The target is a histidine-containing phosphotransfer protein from flowering plants, or possibly one domain of it. Proteins of this family relay phosphoryl groups between signalling partners.

Target sequence: MESDRLQKLYIDFASVVFREGFLDNQYTQLQQLQDESEPKFVLQVGTLFLEDSGKLINGLRSILDQQDVDFEKLDACVRKLMGSSASIGARRVKNVCMAFHNSCKKGSKEGCLKCLQQVAQEYLLVKRKLETLFKLETQILAAGGSVPLLSQ

The binder is a nanobody, a single antibody domain that reaches its target mostly through three loops, CDR1, CDR2 and CDR3.

Starting nanobody: QVQLVESGGGLVQPGGSLRLSCAASGITLSRVIVGWYRQAPGKQRELVARSYTESRINYADSVKGRFTISRDNDKSTVYLQMNSLKPEDTAVYYCNIINLGNEDSPFFESWGQGTQVTVSS

Predicted starting complex, target first:
């Protein structure tokens, strides 16, 4: 059946996403809050994450473009991105944020610029993975199926 | 410790209006997902409205156009404006908050104690 085929594609794709560390078990915990009354709950939370994180990364870039970098303001922005990443299970983005936080504490502009490039790259990678997951989830629901609970 | 206290319930005639409030203590609403659920006698608890942001809101089909969820972050309060009330809206209404986890606090879901709404002629 069409929903069975889509569910298999979803599981196969998600297994790679988890194995490569783009998402972790927190994503599965969000899926457990999803039910018939809110079948797109995880999609809504993930979309919020992508929108917020895009804005936070632009904010990081703006702070680092200043001649005198405000490392306290920079760190506050990094910590917000770290929290959002942890909440969705975006492990690779979270890990870069941890390194970014350490560079902020050292006052290292060069370290922070390196971390900014890395977090922007990891954000775009997980964004593409999430968008593919959401497309498959929407197609499964449209085919009358249920979105499978993923495991790591 | 997060606590949610609902108020504003009561008895109202069909076609009437009520505004429910949910006072949140121990949490800042600016980065949390808020919602309202209801449970009628003998039925399962059901979603009424969920606000992911002030502009990204999901309503149950049965209340769409009649109910409005909102929040006041300065007062740490969530609201549900209920207009054109029907007997079918009779239920205990519960406030719900989902705090997405971060380094400083874990992911959690919190519920209020509920407030009774009765729509009867």

Residues are numbered in sequence along each chain. The site on the target is a mostly helical face. Its greasy part includes L30, L33, F41, V45, L48 and M82, while Q26, Q29, Q44, T47 and S87 add polar groups. Acidic residues line it too: E51 on a helix, and D35, E36 and E38 in a loop that also holds S37.

In the starting model, the binder's CDR2 does much of the polar work. R50 forms a salt bridge with the target's E38, R56 forms one with E51, and Y52 hydrogen-bonds to E38 while packing on F41, Q44 and V45. From CDR3, I98 and F107 reach L33, and L100 and G101 meet S87. Framework residues Y37 and L47 also touch E38. All structures here are modelled, and each verdict on binding is a prediction drawn from a computed score of the interface, not a measurement.

Trial 1 makes the mutation Y52→N in CDR2. In the parent, Y52 hydrogen-bonds to the target's E38 and rests its ring on F41, Q44 and V45. The variant is predicted to bind much worse, so the parent stays. The model gives no reliable placement for N52, so its contacts can't be read. Asparagine is smaller and has no aromatic ring, which probably leaves the greasy patch poorly covered.

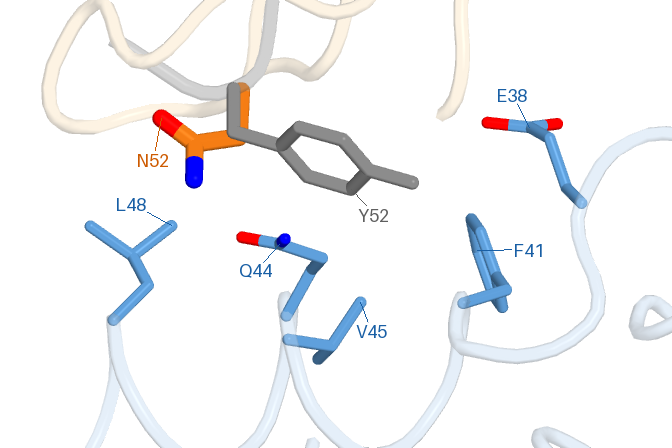
Y52→N, with the variant laid onto the earlier design's pose and target residues E38, F41, Q44, V45 and L48 drawn; the old side chain is gray, the new one orange and the target blue. In every panel, a dashed line is a polar contact in that particular model; the description keeps to bonds found in a majority of the models.

Trial 2 makes the mutation G101→T in CDR3, where G101 offers only a backbone hydrogen bond to the target's S87. This variant is predicted to bind better and becomes the parent. T101 itself makes only light contact with K80, G83 and S84. The binder shifts, though: I33 now packs on L48, R50 on F41, and L100 gains a backbone-to-backbone hydrogen bond with S84. The gain may come more from this resettling than from the threonine's own touch.

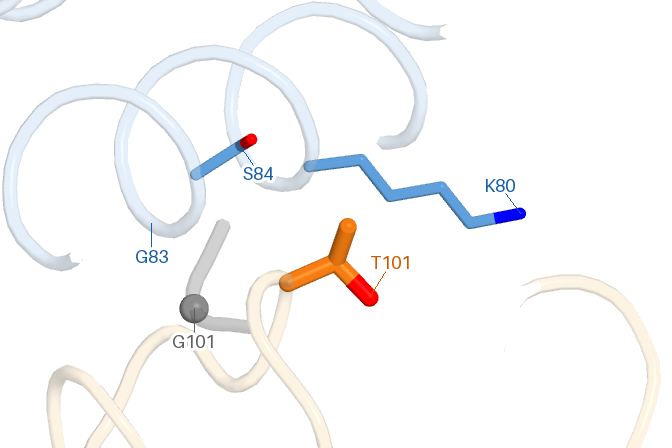
G101→T, with the old binder laid onto the new pose and target residues K80, G83 and S84 drawn.

Trial 3 combines R56→Q + N58→H + F107→N. In the parent, R56 hydrogen-bonds to the target's Q44 and pairs with E51, N58 hydrogen-bonds to the backbone of S37, and F107 packs on L30 and L33 with a backbone hydrogen bond to S87. Together the mutations are predicted to bind worse, and the parent is kept. Q56 only grazes Q44 and L48, and N107 has no lasting contact. H58 keeps the S37 bond and adds packing on E38, while the neighbouring F108 moves onto Q26, L30 and L33. A likely cost is the charge lost opposite E51, though the shares can't be separated.

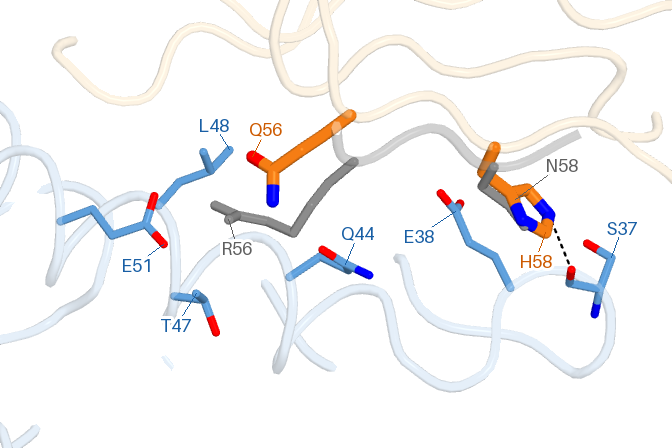
R56→Q and N58→H, with target residues S37, E38, Q44, T47, L48 and E51 drawn.

Trial 4 pairs R31→I + Y52→E. R31, in CDR1, forms a salt bridge with the target's D52 but also lies near the like-charged K55; Y52 holds E38, F41, Q44 and V45 as before. The pair is predicted to bind much worse and is dropped. Neither new side chain is placed reliably. Putting an acid where Y52 met the acidic E38 probably hurts, and losing the positive charge near D52 may add to it.

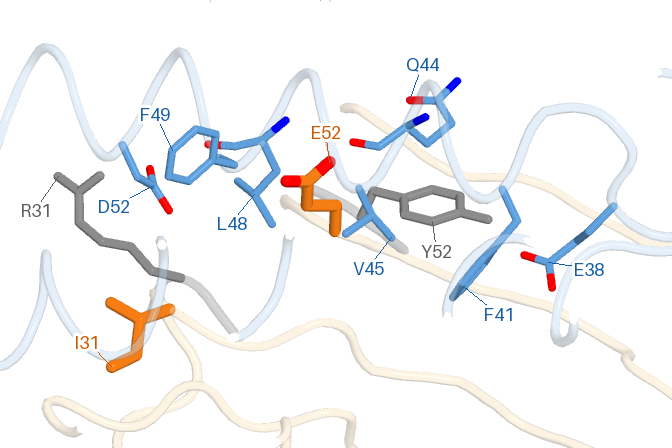
R31→I and Y52→E, with the variant laid onto the earlier design's pose and target residues E38, F41, Q44, V45, L48, F49 and D52 drawn.

Trial 5 pairs R56→H + L100→Y. R56 still spans Q44 and E51, while L100, in CDR3, packs on V45 and S87 and forms backbone hydrogen bonds with S84 and S87. The prediction is much worse binding, and the parent stands. H56 only brushes Q44, and the salt bridge is gone. Y100 packs on L48 and keeps the S87 bond but loses V45 and S84. The bulkier ring may fit poorly where leucine sat, but either mutation could be to blame.

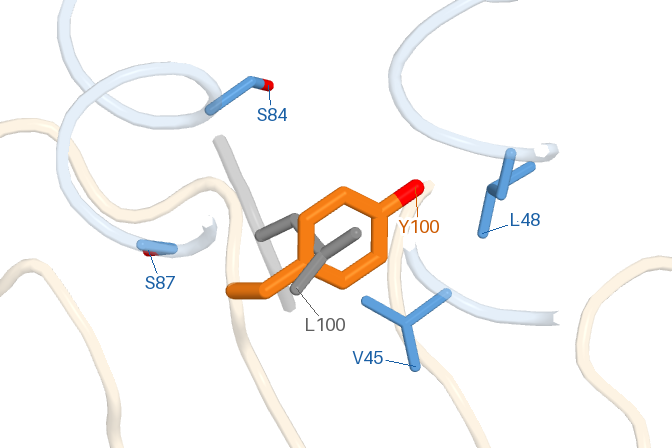
L100→Y, with target residues V45, L48, S84 and S87 drawn.

Trial 6 pairs I33→Y + R50→K. I33, in CDR1, packs on the target's L48; R50 packs on E38 and F41 and forms a salt bridge with E38. This variant, too, is predicted to bind much worse, and the parent remains. Neither new residue has a dependable position in the model. Lysine keeps the positive charge, so charge alone doesn't account for the drop, and the contacts don't explain it.

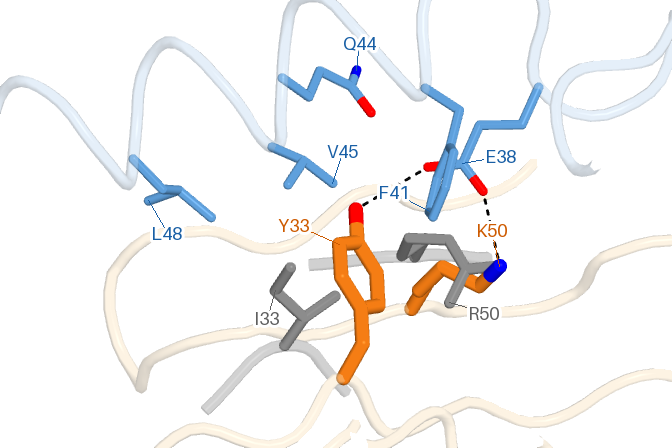
I33→Y and R50→K, with target residues E38, F41, Q44, V45 and L48 drawn.

Trial 7 combines R50→Y + Y52→L + L100→T. The parent's residues at these positions hold E38 and F41 (R50), E38, F41, Q44 and V45 (Y52), and V45, S84 and S87 (L100). The result is predicted to bind much worse and isn't carried forward. The binder takes up a different pose, with Y50 on L30 and F41, L52 on Q44, V45 and L48, and T100 on S84. Plenty of contact remains, but none of the three new side chains touches E38, and the loss of that polar anchoring is a plausible reason.

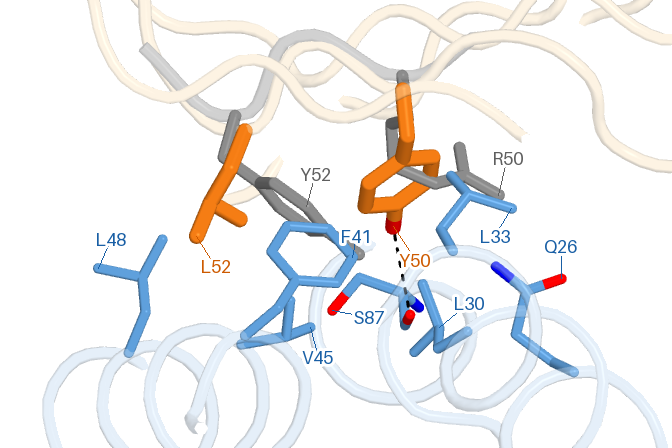
R50→Y and Y52→L, with the old binder laid onto the new pose and target residues Q26, L30, L33, F41, V45, L48 and S87 drawn.

Trial 8 combines T28→S + F107→L + E109→Q. T28 (CDR1) and E109 (CDR3) have no lasting contact with the target, while F107 packs on L30 and L33 and makes a backbone hydrogen bond to S87. The set is predicted to bind better and becomes the new parent. L107 packs on L30 and S87 and keeps the backbone bond; Q109 comes lightly against L33, and S28 still touches nothing steadily. Leucine is greasy enough for L30, and removing the negative charge at 109 may help near a greasy neighbour, but the trial doesn't say which mutation matters.

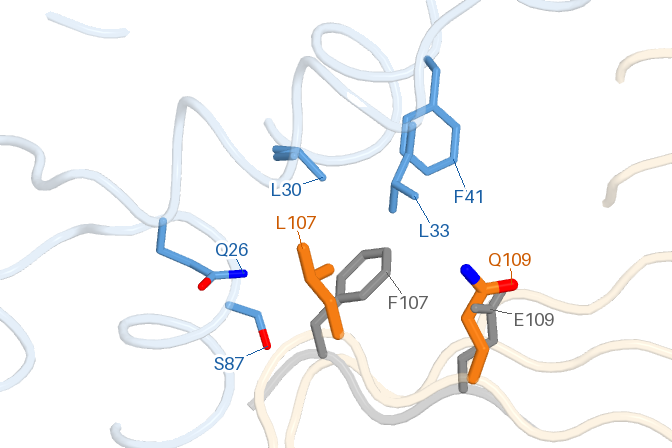
F107→L and E109→Q, with target residues Q26, L30, L33, F41 and S87 drawn.

Trial 9 pairs N102→Q + L107→F. N102, in CDR3, lightly touches the target's G83, and L107 has the contacts just described. The pair is predicted to bind worse, leaving the parent in place. Q102 does no more than N102 did. F107 packs on L33 but loses L30 and S87, and the bonds from N58 to S37 and from L100 to S84 vanish as well. The larger ring may disturb its surroundings, though N102→Q isn't ruled out.

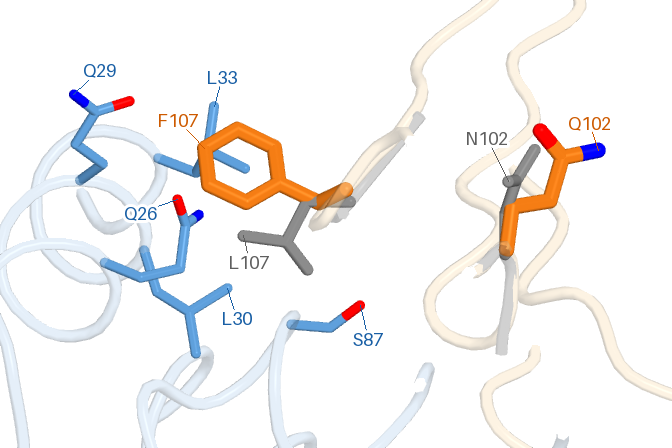
N102→Q and L107→F, with target residues Q26, Q29, L30, L33 and S87 drawn.

Trial 10 changes one residue, R56→N. R56 hydrogen-bonds to the target's Q44 and forms a salt bridge with E51. N56 is predicted to bind worse, and the parent holds. The Q44 bond survives but the salt bridge doesn't. Since nothing else is mutated, the likely reason is the missing positive charge opposite E51.

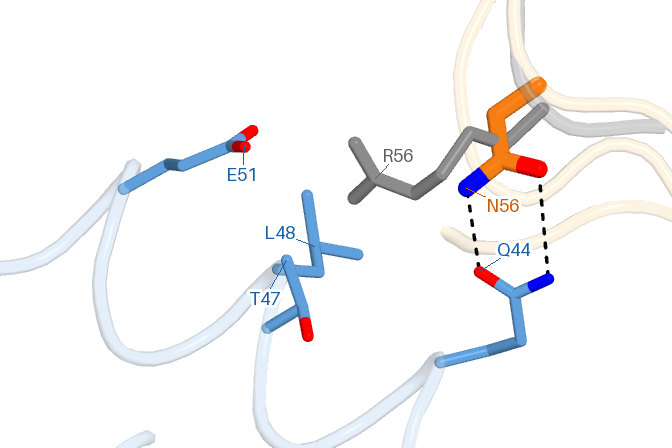
R56→N, with target residues Q44, T47, L48 and E51 drawn.

Trial 11 pairs I33→Q + L100→P. I33 packs on L48; L100 packs on V45, L48 and S87 and has backbone hydrogen bonds with S84 and S87. The prediction is again much worse binding, with no change of parent. Neither residue can be placed with confidence. Polar glutamine suits greasy L48 less well than isoleucine, and proline is rigid and lacks a backbone NH, so both may contribute.

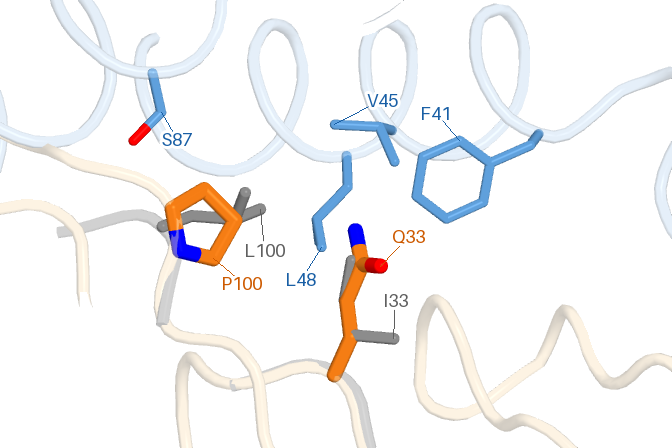
I33→Q and L100→P, with the variant laid onto the earlier design's pose and target residues F41, V45, L48 and S87 drawn.

Trial 12 pairs Y52→H + L107→H. Y52 still bonds to E38 and covers F41, Q44 and V45, while L107 packs on L30 and S87. Two histidines here are predicted to bind much worse, so the parent goes on unchanged. The model settles on no clear position for either. Histidine is smaller than tyrosine and more polar than leucine, a probable handicap on greasy ground.

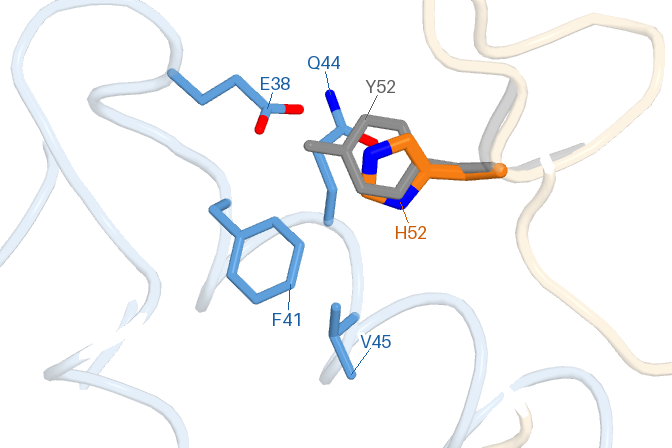
Y52→H, with the variant laid onto the earlier design's pose and target residues E38, F41, Q44 and V45 drawn.

Trial 13 combines R56→S + L100→Y + L107→S. The parent's residues here are the E51 salt bridge (R56), the packing on V45, L48 and S87 (L100), and the packing on L30 and S87 (L107). The variant is predicted to bind worse and is set aside. S56 just reaches Q44, Y100 keeps L48 and the backbone bond to S87, and S107 has no steady contact. F108 moves onto L30 and L33, apparently without making up the difference. Lost charge and lost greasy surface are both likely factors.

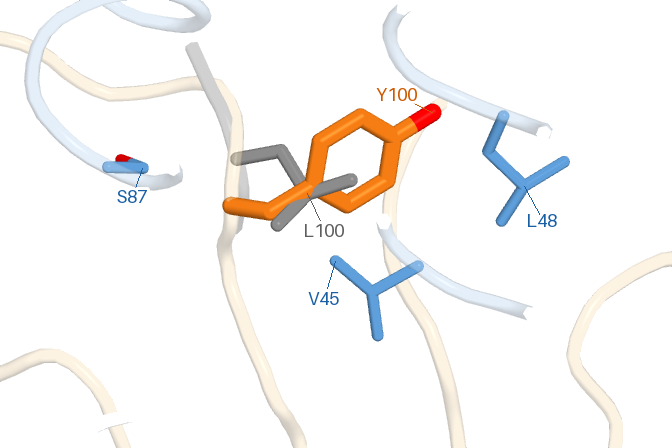
L100→Y, with target residues V45, L48 and S87 drawn.

Trial 14 makes the mutation P106→N in CDR3, where P106 packs on the target's A86. It is predicted to bind worse, and the parent stays. N106 only skims Q26 and S87, and the neighbouring L107 loses its backbone hydrogen bond to S87. Polar asparagine is probably a weaker match for A86.

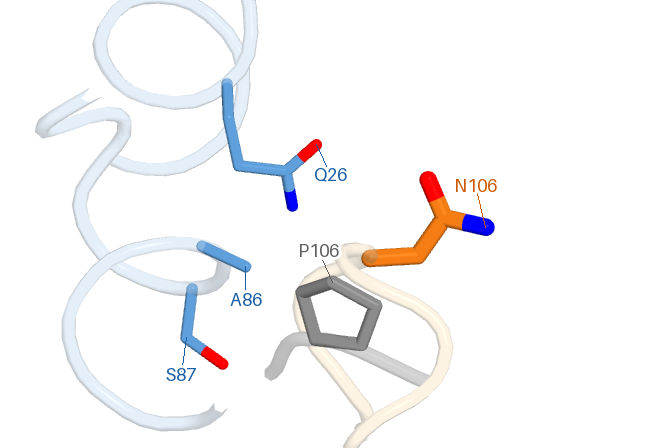
P106→N, with target residues Q26, A86 and S87 drawn.

Trial 15 combines R50→Q + T101→I + E103→D. R50 pairs with E38 and packs on F41, T101 packs on K80, and E103 forms a salt bridge with the target's R79. Together they are predicted to bind much worse, and the parent is retained. None of the three new residues keeps a steady contact. The pose shifts, and I33, L47 and Y52 each lose packing. Losing the charge that faces E38 is a likely part of the cause.

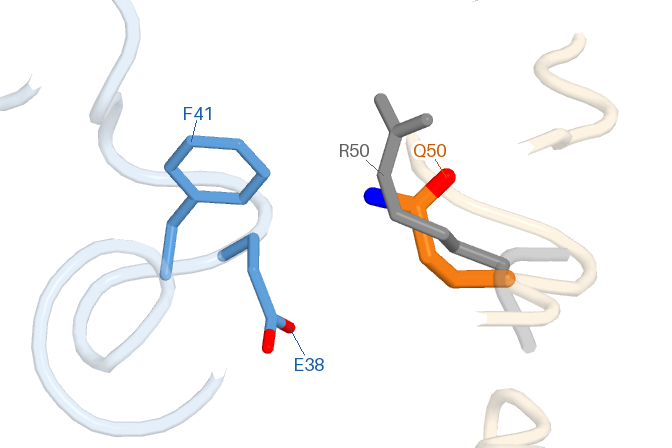
R50→Q, with target residues E38 and F41 drawn.

Trial 16 pairs R50→E + L100→F. R50 has the E38 and F41 contacts seen above, and L100 sits on V45, L48 and S87. The variant is predicted to bind much worse, and the parent survives. The binder adopts a different pose, with E50 against L33 and F100 against V45 alone. An acid in place of R50 would be expected to repel E38, which may be what drives the binder away.

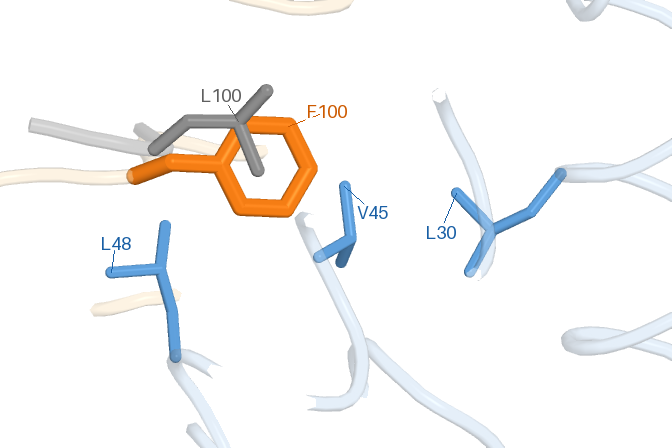
L100→F, with the old binder laid onto the new pose and target residues L30, V45 and L48 drawn.

Trial 17 pairs N58→V + E103→V. N58 hydrogen-bonds to the backbone of S37, and E103 packs on R79 and forms a salt bridge with it. The pair is predicted to bind better and becomes the parent. V58 makes only slight contact with Q44, while V103 gives up R79 and packs on M82. Greasy contact with M82 may outweigh the lost salt bridge, but neither mutation is tested alone.

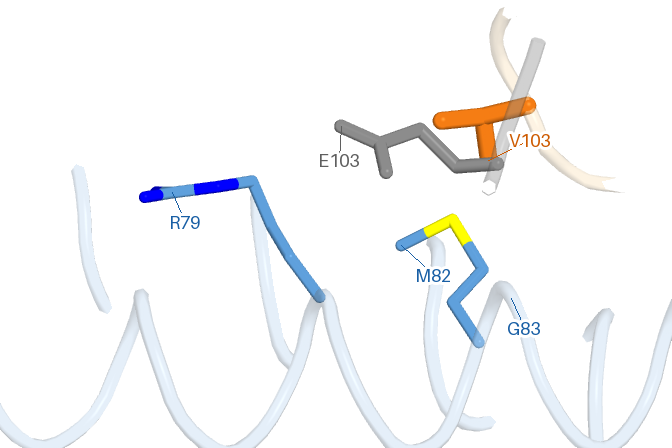
E103→V, with target residues R79, M82 and G83 drawn.

The trial 17 design is the overall best, and it is predicted to bind much better than the start. It carries T28→S, N58→V, G101→T, E103→V, F107→L and E109→Q.

Final nanobody: QVQLVESGGGLVQPGGSLRLSCAASGISLSRVIVGWYRQAPGKQRELVARSYTESRIVYADSVKGRFTISRDNDKSTVYLQMNSLKPEDTAVYYCNIINLTNVDSPLFQSWGQGTQVTVSS

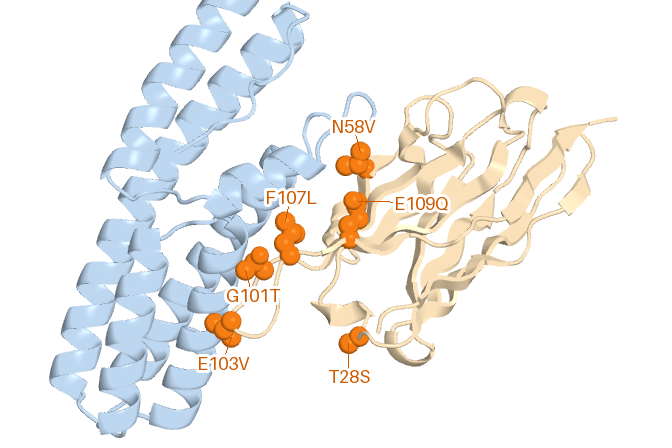
The whole final complex, with the target pale blue, the binder pale orange and the side chains that differ from the start shown as orange spheres.

What the predictions favor is a binder that answers the target's acids with positive charge and its greasy helices with well-fitted greasy side chains. Position 56 wants arginine: N alone is predicted to be worse, and Q, H and S lose in combinations. Position 50 also appears to want arginine, facing E38, since K, Y, Q and E all sit in much weaker variants, though never alone. Position 52 wants tyrosine, which offers both a ring for F41 and V45 and a hydrogen bond to E38. N alone fails badly there, as do combinations with E, L and H.

In CDR3, leucine looks best at 100, with the caveat that Y, T, P and F were tried only alongside other mutations. Leucine at 107 is favored over F, N, H and S with the same doubt, and proline at 106 is better supported because N was tried alone. Threonine at 101 beats glycine by itself. Valine at 103, near M82, and at 58 arrive together, so their shares are unknown. At 33, isoleucine against the greasy surface seems safer than Y or Q. The main things to avoid are acids facing E38, loss of the charge opposite E51, and small or polar replacements on the greasy patch.